The target is a YolD-like family protein from Brevibacillus: MEKRTKLNDLFGSMRLVLPEHREWYLKHRRELSLLPKPDLDHDEIMAINYKLTDSKRYSFELTVTYWRRVSENGGEFQTVKGVAKAFDTVMKQVRIEEENGEWTWLDFGNIASVTD

The starting nanobody, numbered sequentially along its chain: QVQLQESGGGLVQAGESLRLSCAASGGISSIYAMGWFRQAPGKEREFVASIYPLIGYVYAMDFVKGRFTISRDNSKNTLYLQMNSLKPEDTAVYYCAARLAGRRPTGGKDYDYWGQGTQVTVSS

The two are predicted to dock like this:
Amino acid sequence: MEKRTKLNDLFGSMRLVLPEHREWYLKHRRELSLLPKPDLDHDEIMAINYKLTDSKRYSFELTVTYWRRVSENGGEFQTVKGVAKAFDTVMKQVRIEEENGEWTWLDFGNIASVTD
Amino acid sequence: QVQLQESGGGLVQAGESLRLSCAASGGISSIYAMGWFRQAPGKEREFVASIYPLIGYVYAMDFVKGRFTISRDNSKNTLYLQMNSLKPEDTAVYYCAARLAGRRPTGGKDYDYWGQGTQVTVSS
């Protein structure tokens, strides 16, 4: 029978933490790594606009990097790969449709970069 | 071919307002972006604000946020810049610019078509 009395040592803390303590610890670490919403200049916005509108017009695939809010302290960046299929000018959103047919609506203001 | 013509410039006192217009004519069926730039005497041309009609997004530089509003009337193909609370530092020639579908930037040139400019002078 083996017992560990240290719950938060440098090398083994995750293995020895109770389930509810581990969840709190992981959430805390995530919160510390949150990033602010993208603050792009007008050249970067033009480049994103150009690629999205050309993707919609010519149906070519893009990789879109976008920010998603996690808490009031910030968010995380994610990627989606697909074709711009629609714009909602009221909500200021673009729909990206993936090769598998799934789609994601992205707020234009949350897009950090677009590559093809 | 797109032609852009600015109007609405003039001489005003600090704190007053002006509305600039930019009439677009010609092959304008696929406008990706329109924007306002300005150039003060002895300075380089600087970006002011832009609108992206297909996605419905607008952007303005921090130095004009809250004072200038960019908008577009699709029925008249006219771009506007409402300039409120004008300051002497806003004195410049204001240019309208447009980016159309099928054109690619070359060497950092994001806009393909430019108007001739309209003078805005703000006195103290």

All structures and outcomes here come from computer predictions of the complex and its interface, and none is measured.

The first variant, G56F in CDR2, sends computed binding sharply down. The binder's Gly56 only grazes target Thr89 and Lys92, and with phenylalanine there the nanobody has no reliable predicted placement. The site may lack room for a ring, or the loop may need a backbone shape that glycine adopts easily.

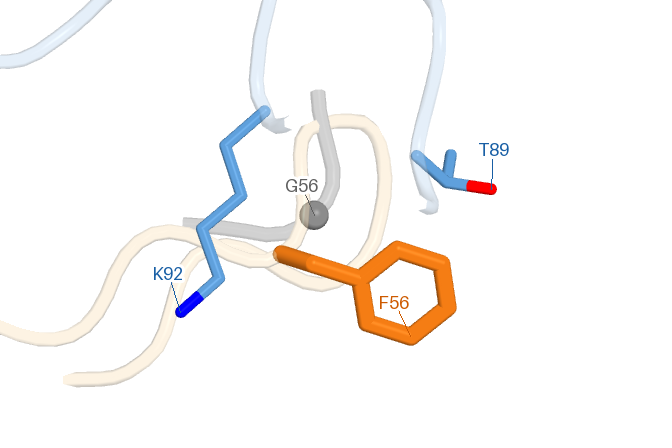
G56F beside target Thr89 and Lys92, with the old residue in gray, the new one in orange and the target's residues in blue. These views use one predicted model apiece and draw its polar contacts as dashes; some don't hold up in repeat predictions, and the text doesn't count them.

Y52R, also in CDR2, has a strongly negative predicted effect. The binder's Tyr52 rests against Ile45, Met46 and Asn49 on a target helix, whereas the arginine variant yields no trustworthy complex. A flexible, charged side chain is probably a poor substitute for a flat ring on this largely nonpolar patch.

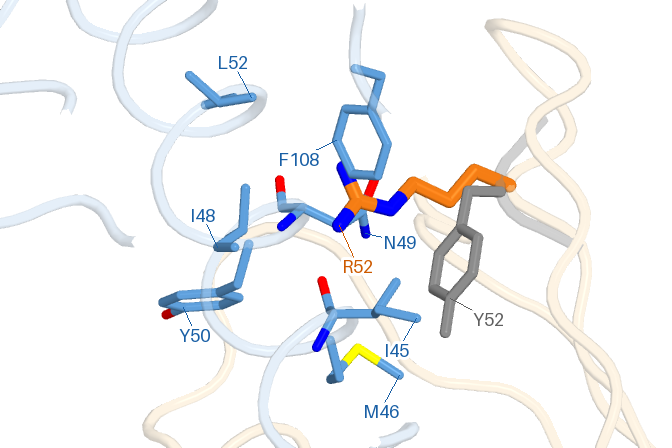
Y52R laid onto the earlier design's pose, among target residues including Ile45, Met46 and Asn49.

Y32F in CDR1 makes a much poorer predicted binder. The binder's Tyr32 lies against target Tyr50, Thr53 and Asp54, with one hydrogen bond to Asp54 and another from its own backbone to Asn49. Phenylalanine makes neither bond and instead contacts target Met46, Asn49, Tyr50 and Thr53. Removing a hydroxyl cannot directly break a backbone bond, so the residue appears to have settled differently, and that shift may be the real cost.

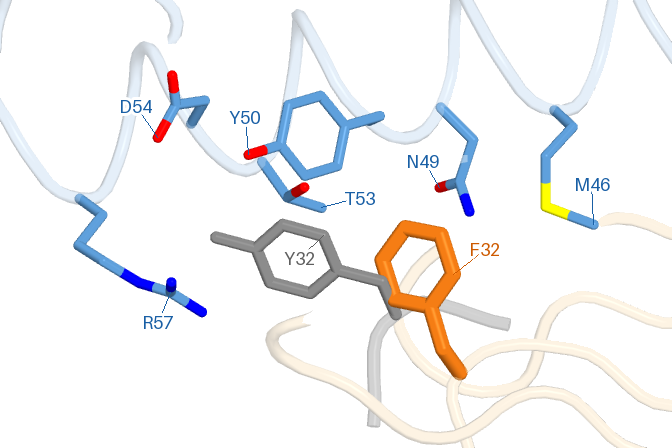
Y32F with target Met46, Asn49, Tyr50, Thr53, Asp54 and Arg57.

With Y111N in CDR3, computed binding falls steeply. The binder's Tyr111 leans on target Met46, and after the mutation the complex cannot be modelled with confidence. Aromatic rings are good partners for methionine, and a short, polar asparagine probably cannot cover the same surface.

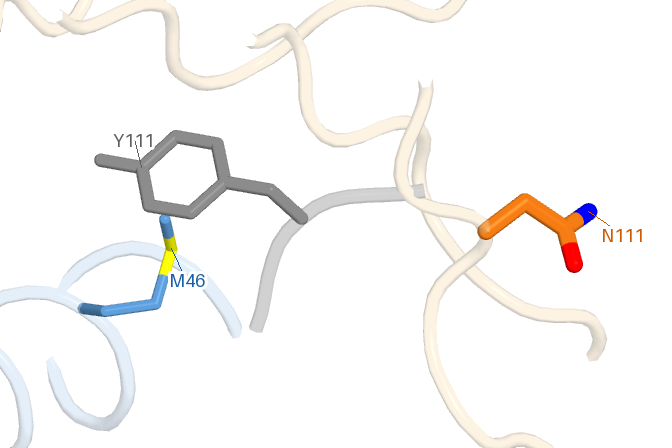
Y111N superimposed on the earlier design's pose, next to target Met46.

L54M in CDR2 leaves computed binding about where it was. Leucine and methionine both sit against target Thr53, which suggests that either medium-sized hydrophobic side chain can serve. Leucine is kept.

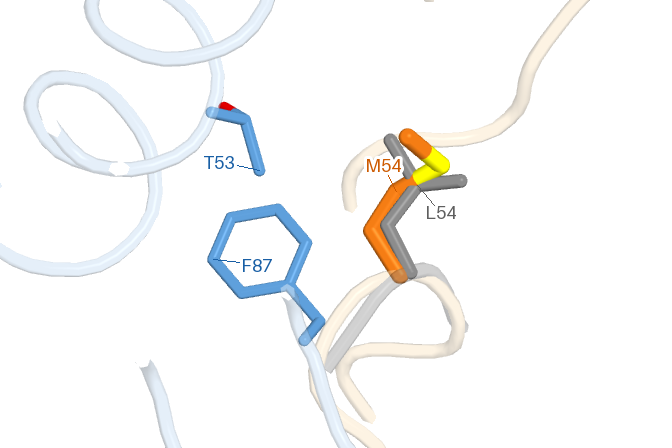
L54M with target Thr53 and Phe87.

For D110V in CDR3, the predicted effect is negative. The binder's Asp110 touches target Met46 and sits near the like charge of target Asp43. Valine removes that apparent repulsion and contacts both residues, so the contacts do not explain the loss.

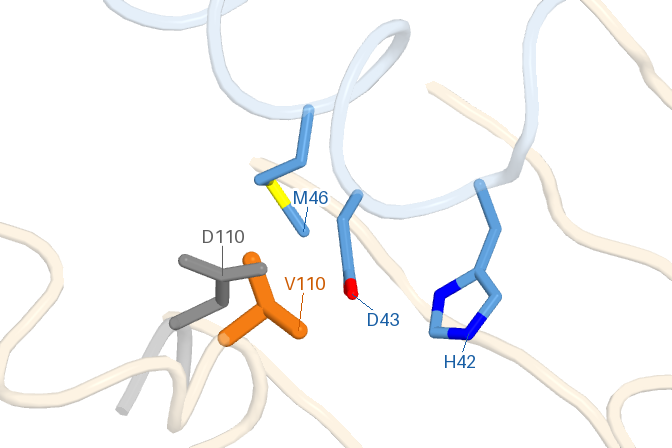
D110V near target His42, Asp43 and Met46.

S30L in CDR1 raises computed binding and becomes the best design so far. The binder's Ser30 forms a hydrogen bond with target Arg57, which leucine merely brushes. Elsewhere, the binder's Leu54 gains a contact with target Phe87. The benefit may therefore be indirect, with a small adjustment of the interface improving hydrophobic packing. Hydrogen bonds exposed to water are often cheap to give up.

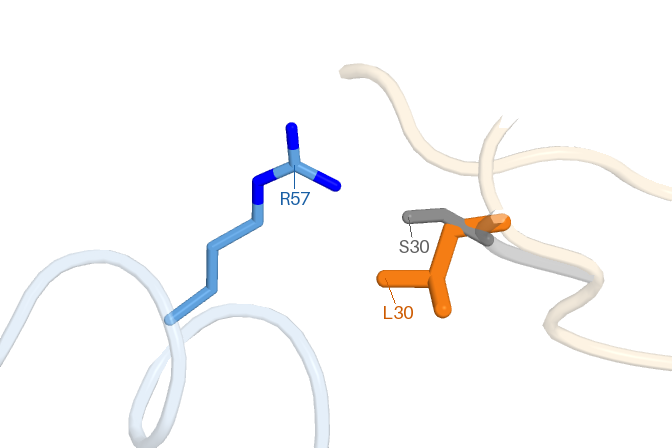
S30L beside target Arg57.

G56Y, made with Leu30 now in place, gives a far poorer predicted binder. Glycine's faint contacts with target Thr89 and Lys92 again give way to an uncertain complex. Tyrosine fares like phenylalanine, strengthening the inference that this part of CDR2 cannot accommodate a large side chain.

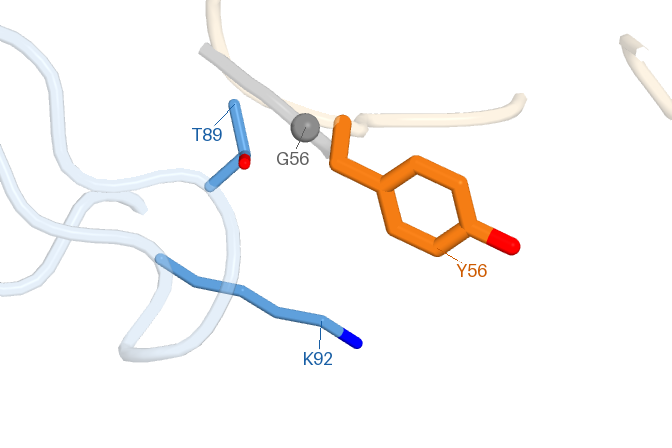
G56Y with target Thr89 and Lys92.

Y52F takes computed binding a long way down. The ring still meets target Ile45, Met46 and Asn49, but its neighbours change. The binder's Tyr57 loses touch with target Gly109, and its Tyr59 loses a hydrogen bond to the backbone of target Leu40. New contacts from binder Ile55, Tyr59 and Tyr111, to target Asn49, Asp41 and His42 respectively, do not compensate. The Tyr52 hydroxyl may help hold the surrounding residues in position.

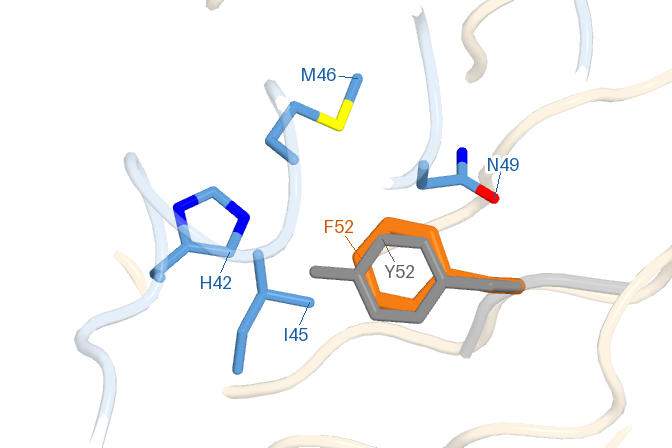
Y52F with target His42, Ile45, Met46 and Asn49.

The predicted effect of A101M in CDR3 is large and negative. Alanine scarcely reaches target Arg57, while methionine lies against it, and binder Ile55 gains contact with target Asn49. However, binder Tyr32 no longer packs against target Asp54, and binder Leu54 parts from target Phe87. The longer side chain may make its new contact by disturbing the wider fit.

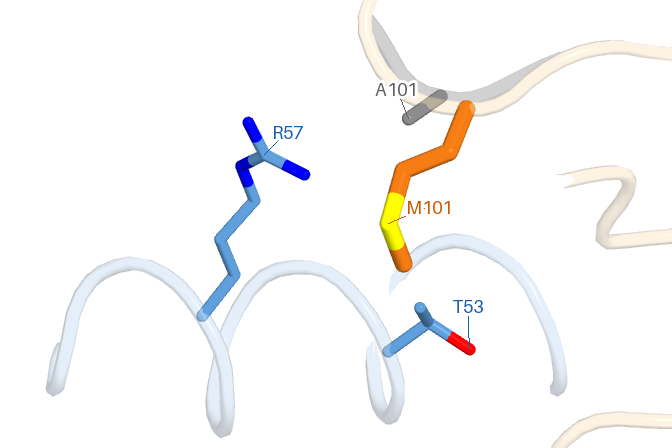
A101M near target Thr53 and Arg57.

L30Y is a poorer predicted binder than the best design so far. Like leucine, tyrosine makes only glancing contact with target Arg57, but the contact between binder Leu54 and target Phe87 disappears. This fits the idea that position 30 acts through its effect on other residues.

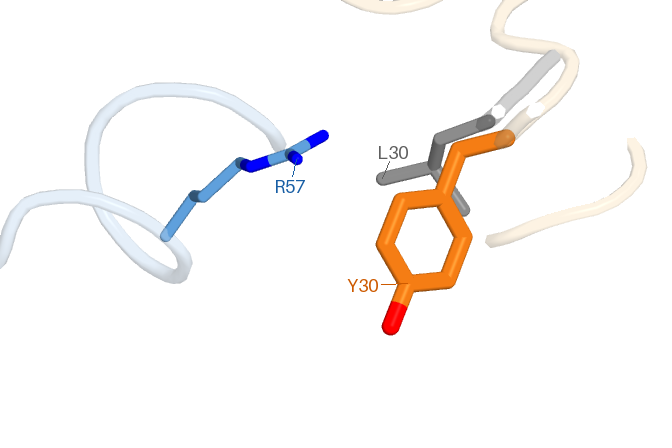
L30Y beside target Arg57.

After G108P in CDR3, computed binding drops heavily. The binder's Gly108 skims target Met46 and Tyr50, and the proline variant finds no convincing binding position. Proline restricts the backbone and removes its amide hydrogen, either of which could upset the loop.

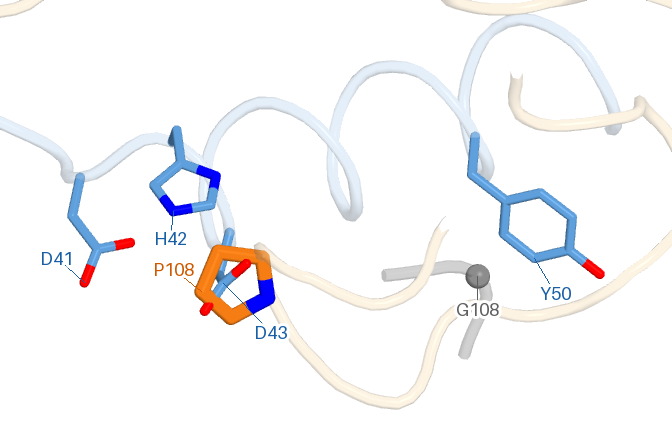
G108P overlaid on the earlier design's pose, with target Asp41, His42, Asp43 and Tyr50.

G107Q, one residue earlier, also has a strongly negative predicted effect. The binder's Gly107 lightly touches target Ala47 and Tyr50, and with glutamine the predicted arrangement becomes unreliable. Small size or backbone freedom probably matters here, so sparse contact does not mean that a position is free to change.

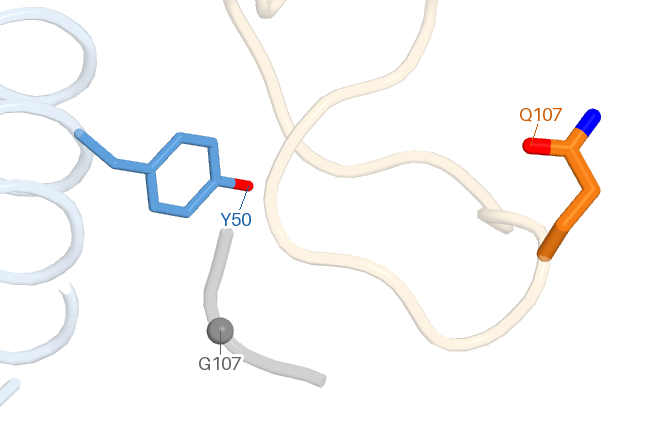
G107Q placed on the earlier design's pose, beside target Tyr50.

Y32I gives a better predicted binder and joins S30L in the best design so far. Isoleucine keeps the backbone hydrogen bond to target Asn49 and the packing against Tyr50 and Thr53, while giving up both interactions with Asp54. Binder Ile55 gains contact with target Asn49, and the backbone of binder Arg104 loses a hydrogen bond to target Tyr50. The bond to Asp54 is evidently dispensable. Comparison with Y32F suggests that what counts is a hydrophobic side chain that fits while leaving the backbone able to reach Asn49.

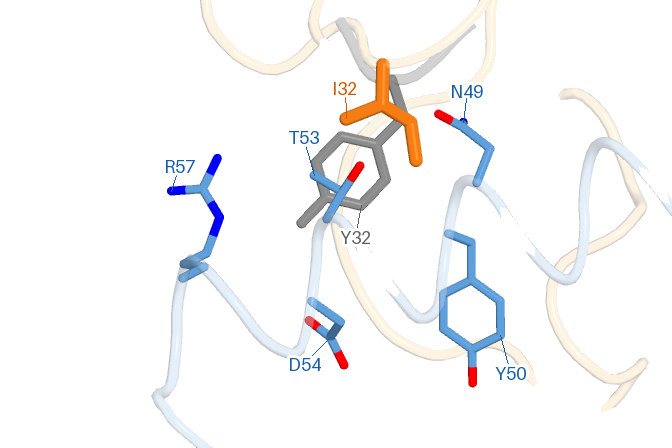
Y32I with target Asn49, Tyr50, Thr53, Asp54 and Arg57.

G102N in CDR3 has an essentially neutral predicted effect and is not carried forward. Where glycine hardly meets target Tyr50, asparagine bonds to it through its backbone, and the binder's framework residue Phe37 picks up a contact with target His42. The cost of ordering the loop or shedding water may offset these additions.

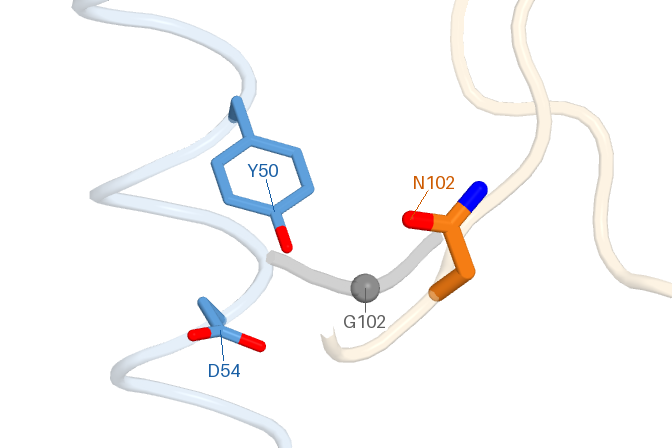
G102N near target Tyr50 and Asp54.

With I32Q, computed binding goes down. Glutamine forms a hydrogen bond to target Thr53 but loses isoleucine's packing against Tyr50 and Thr53, along with the backbone bond to Asn49. Binder Leu54 also separates from target Phe87. The new polar contact seems a poor exchange, and as with Y32F, the decline accompanies loss of the backbone bond.

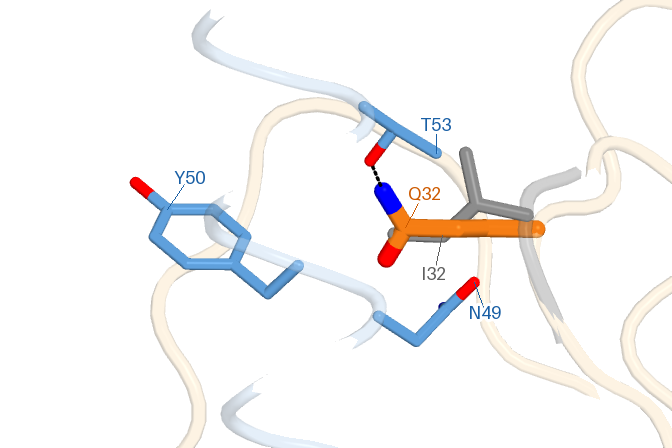
I32Q with target Asn49, Tyr50 and Thr53.

Y57R in CDR2 produces a much poorer predicted binder. The binder's Tyr57 covers target Ile45, Phe108 and Gly109, and no dependable complex emerges with arginine. As at position 52, the likely problem is replacing a ring with a charge against a nonpolar surface.

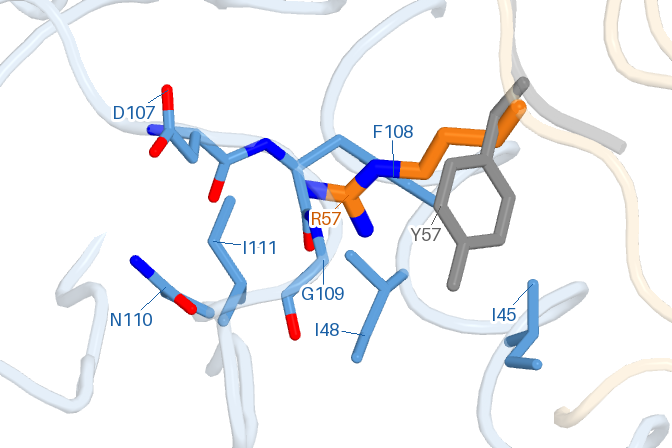
Y57R laid onto the earlier design's pose, among target residues including Ile45, Phe108 and Gly109.

L30R lowers computed binding. Leucine's light touch on target Arg57 is replaced by two positive charges close together, and binder Ile55 loses contact with target Asn49. Electrostatic repulsion is a plausible cause, and Leu30 stays.

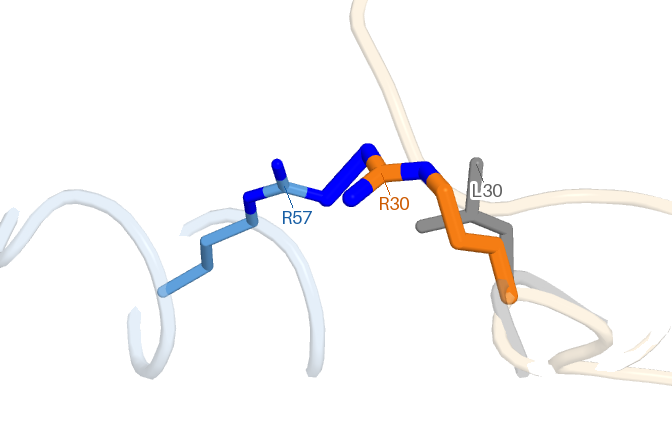
L30R beside target Arg57.

The best design overall is S30L+Y32I, a far better predicted binder than the starting nanobody, with a confidently modelled interface: QVQLQESGGGLVQAGESLRLSCAASGGISLIIAMGWFRQAPGKEREFVASIYPLIGYVYAMDFVKGRFTISRDNSKNTLYLQMNSLKPEDTAVYYCAARLAGRRPTGGKDYDYWGQGTQVTVSS

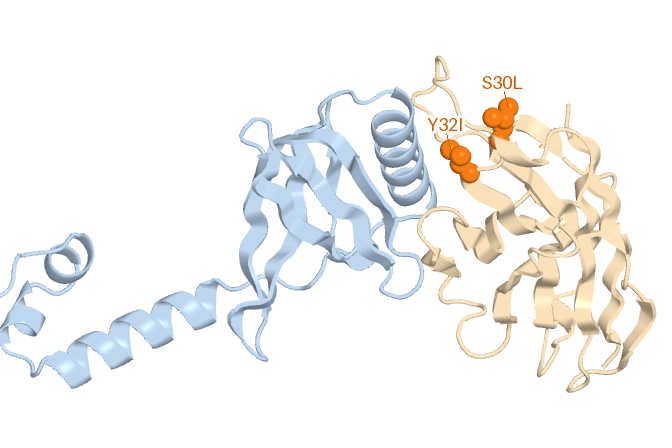
The final complex, with the target in pale blue, the binder in pale orange and the side chains changed by S30L+Y32I as orange spheres.

Against this target, the predictions favor aromatic and aliphatic side chains along the helical face from His42 to Arg57 and over nearby Phe87 and Phe108. In the binder's CDR2, they favor tyrosine at 52 and 57, around target Ile45, and a medium hydrophobic residue at 54, against Thr53. In CDR1, they favor isoleucine at 32, with its backbone bonded to target Asn49, and leucine at 30. In CDR3, they favor keeping Tyr111 on target Met46, and aspartate over valine at 110.

Other contacts in the final model are untested by mutation. Binder Ala33 and Arg99 meet target Met46, binder Phe47 and Tyr59 meet target His42, and binder Ile55 reaches target Phe87 and Phe108. The binder's Tyr59 also bonds to the backbone of target Leu40, and its Arg103 forms salt bridges with target Asp54 and Asp116.

The predictions disfavor arginine at binder positions 30, 52 and 57, phenylalanine at 32 and 52, glutamine at 32, and added bulk at 101. They also favor leaving the binder's Gly56, Gly107 and Gly108 alone, probably because these small residues let the loops fit the target.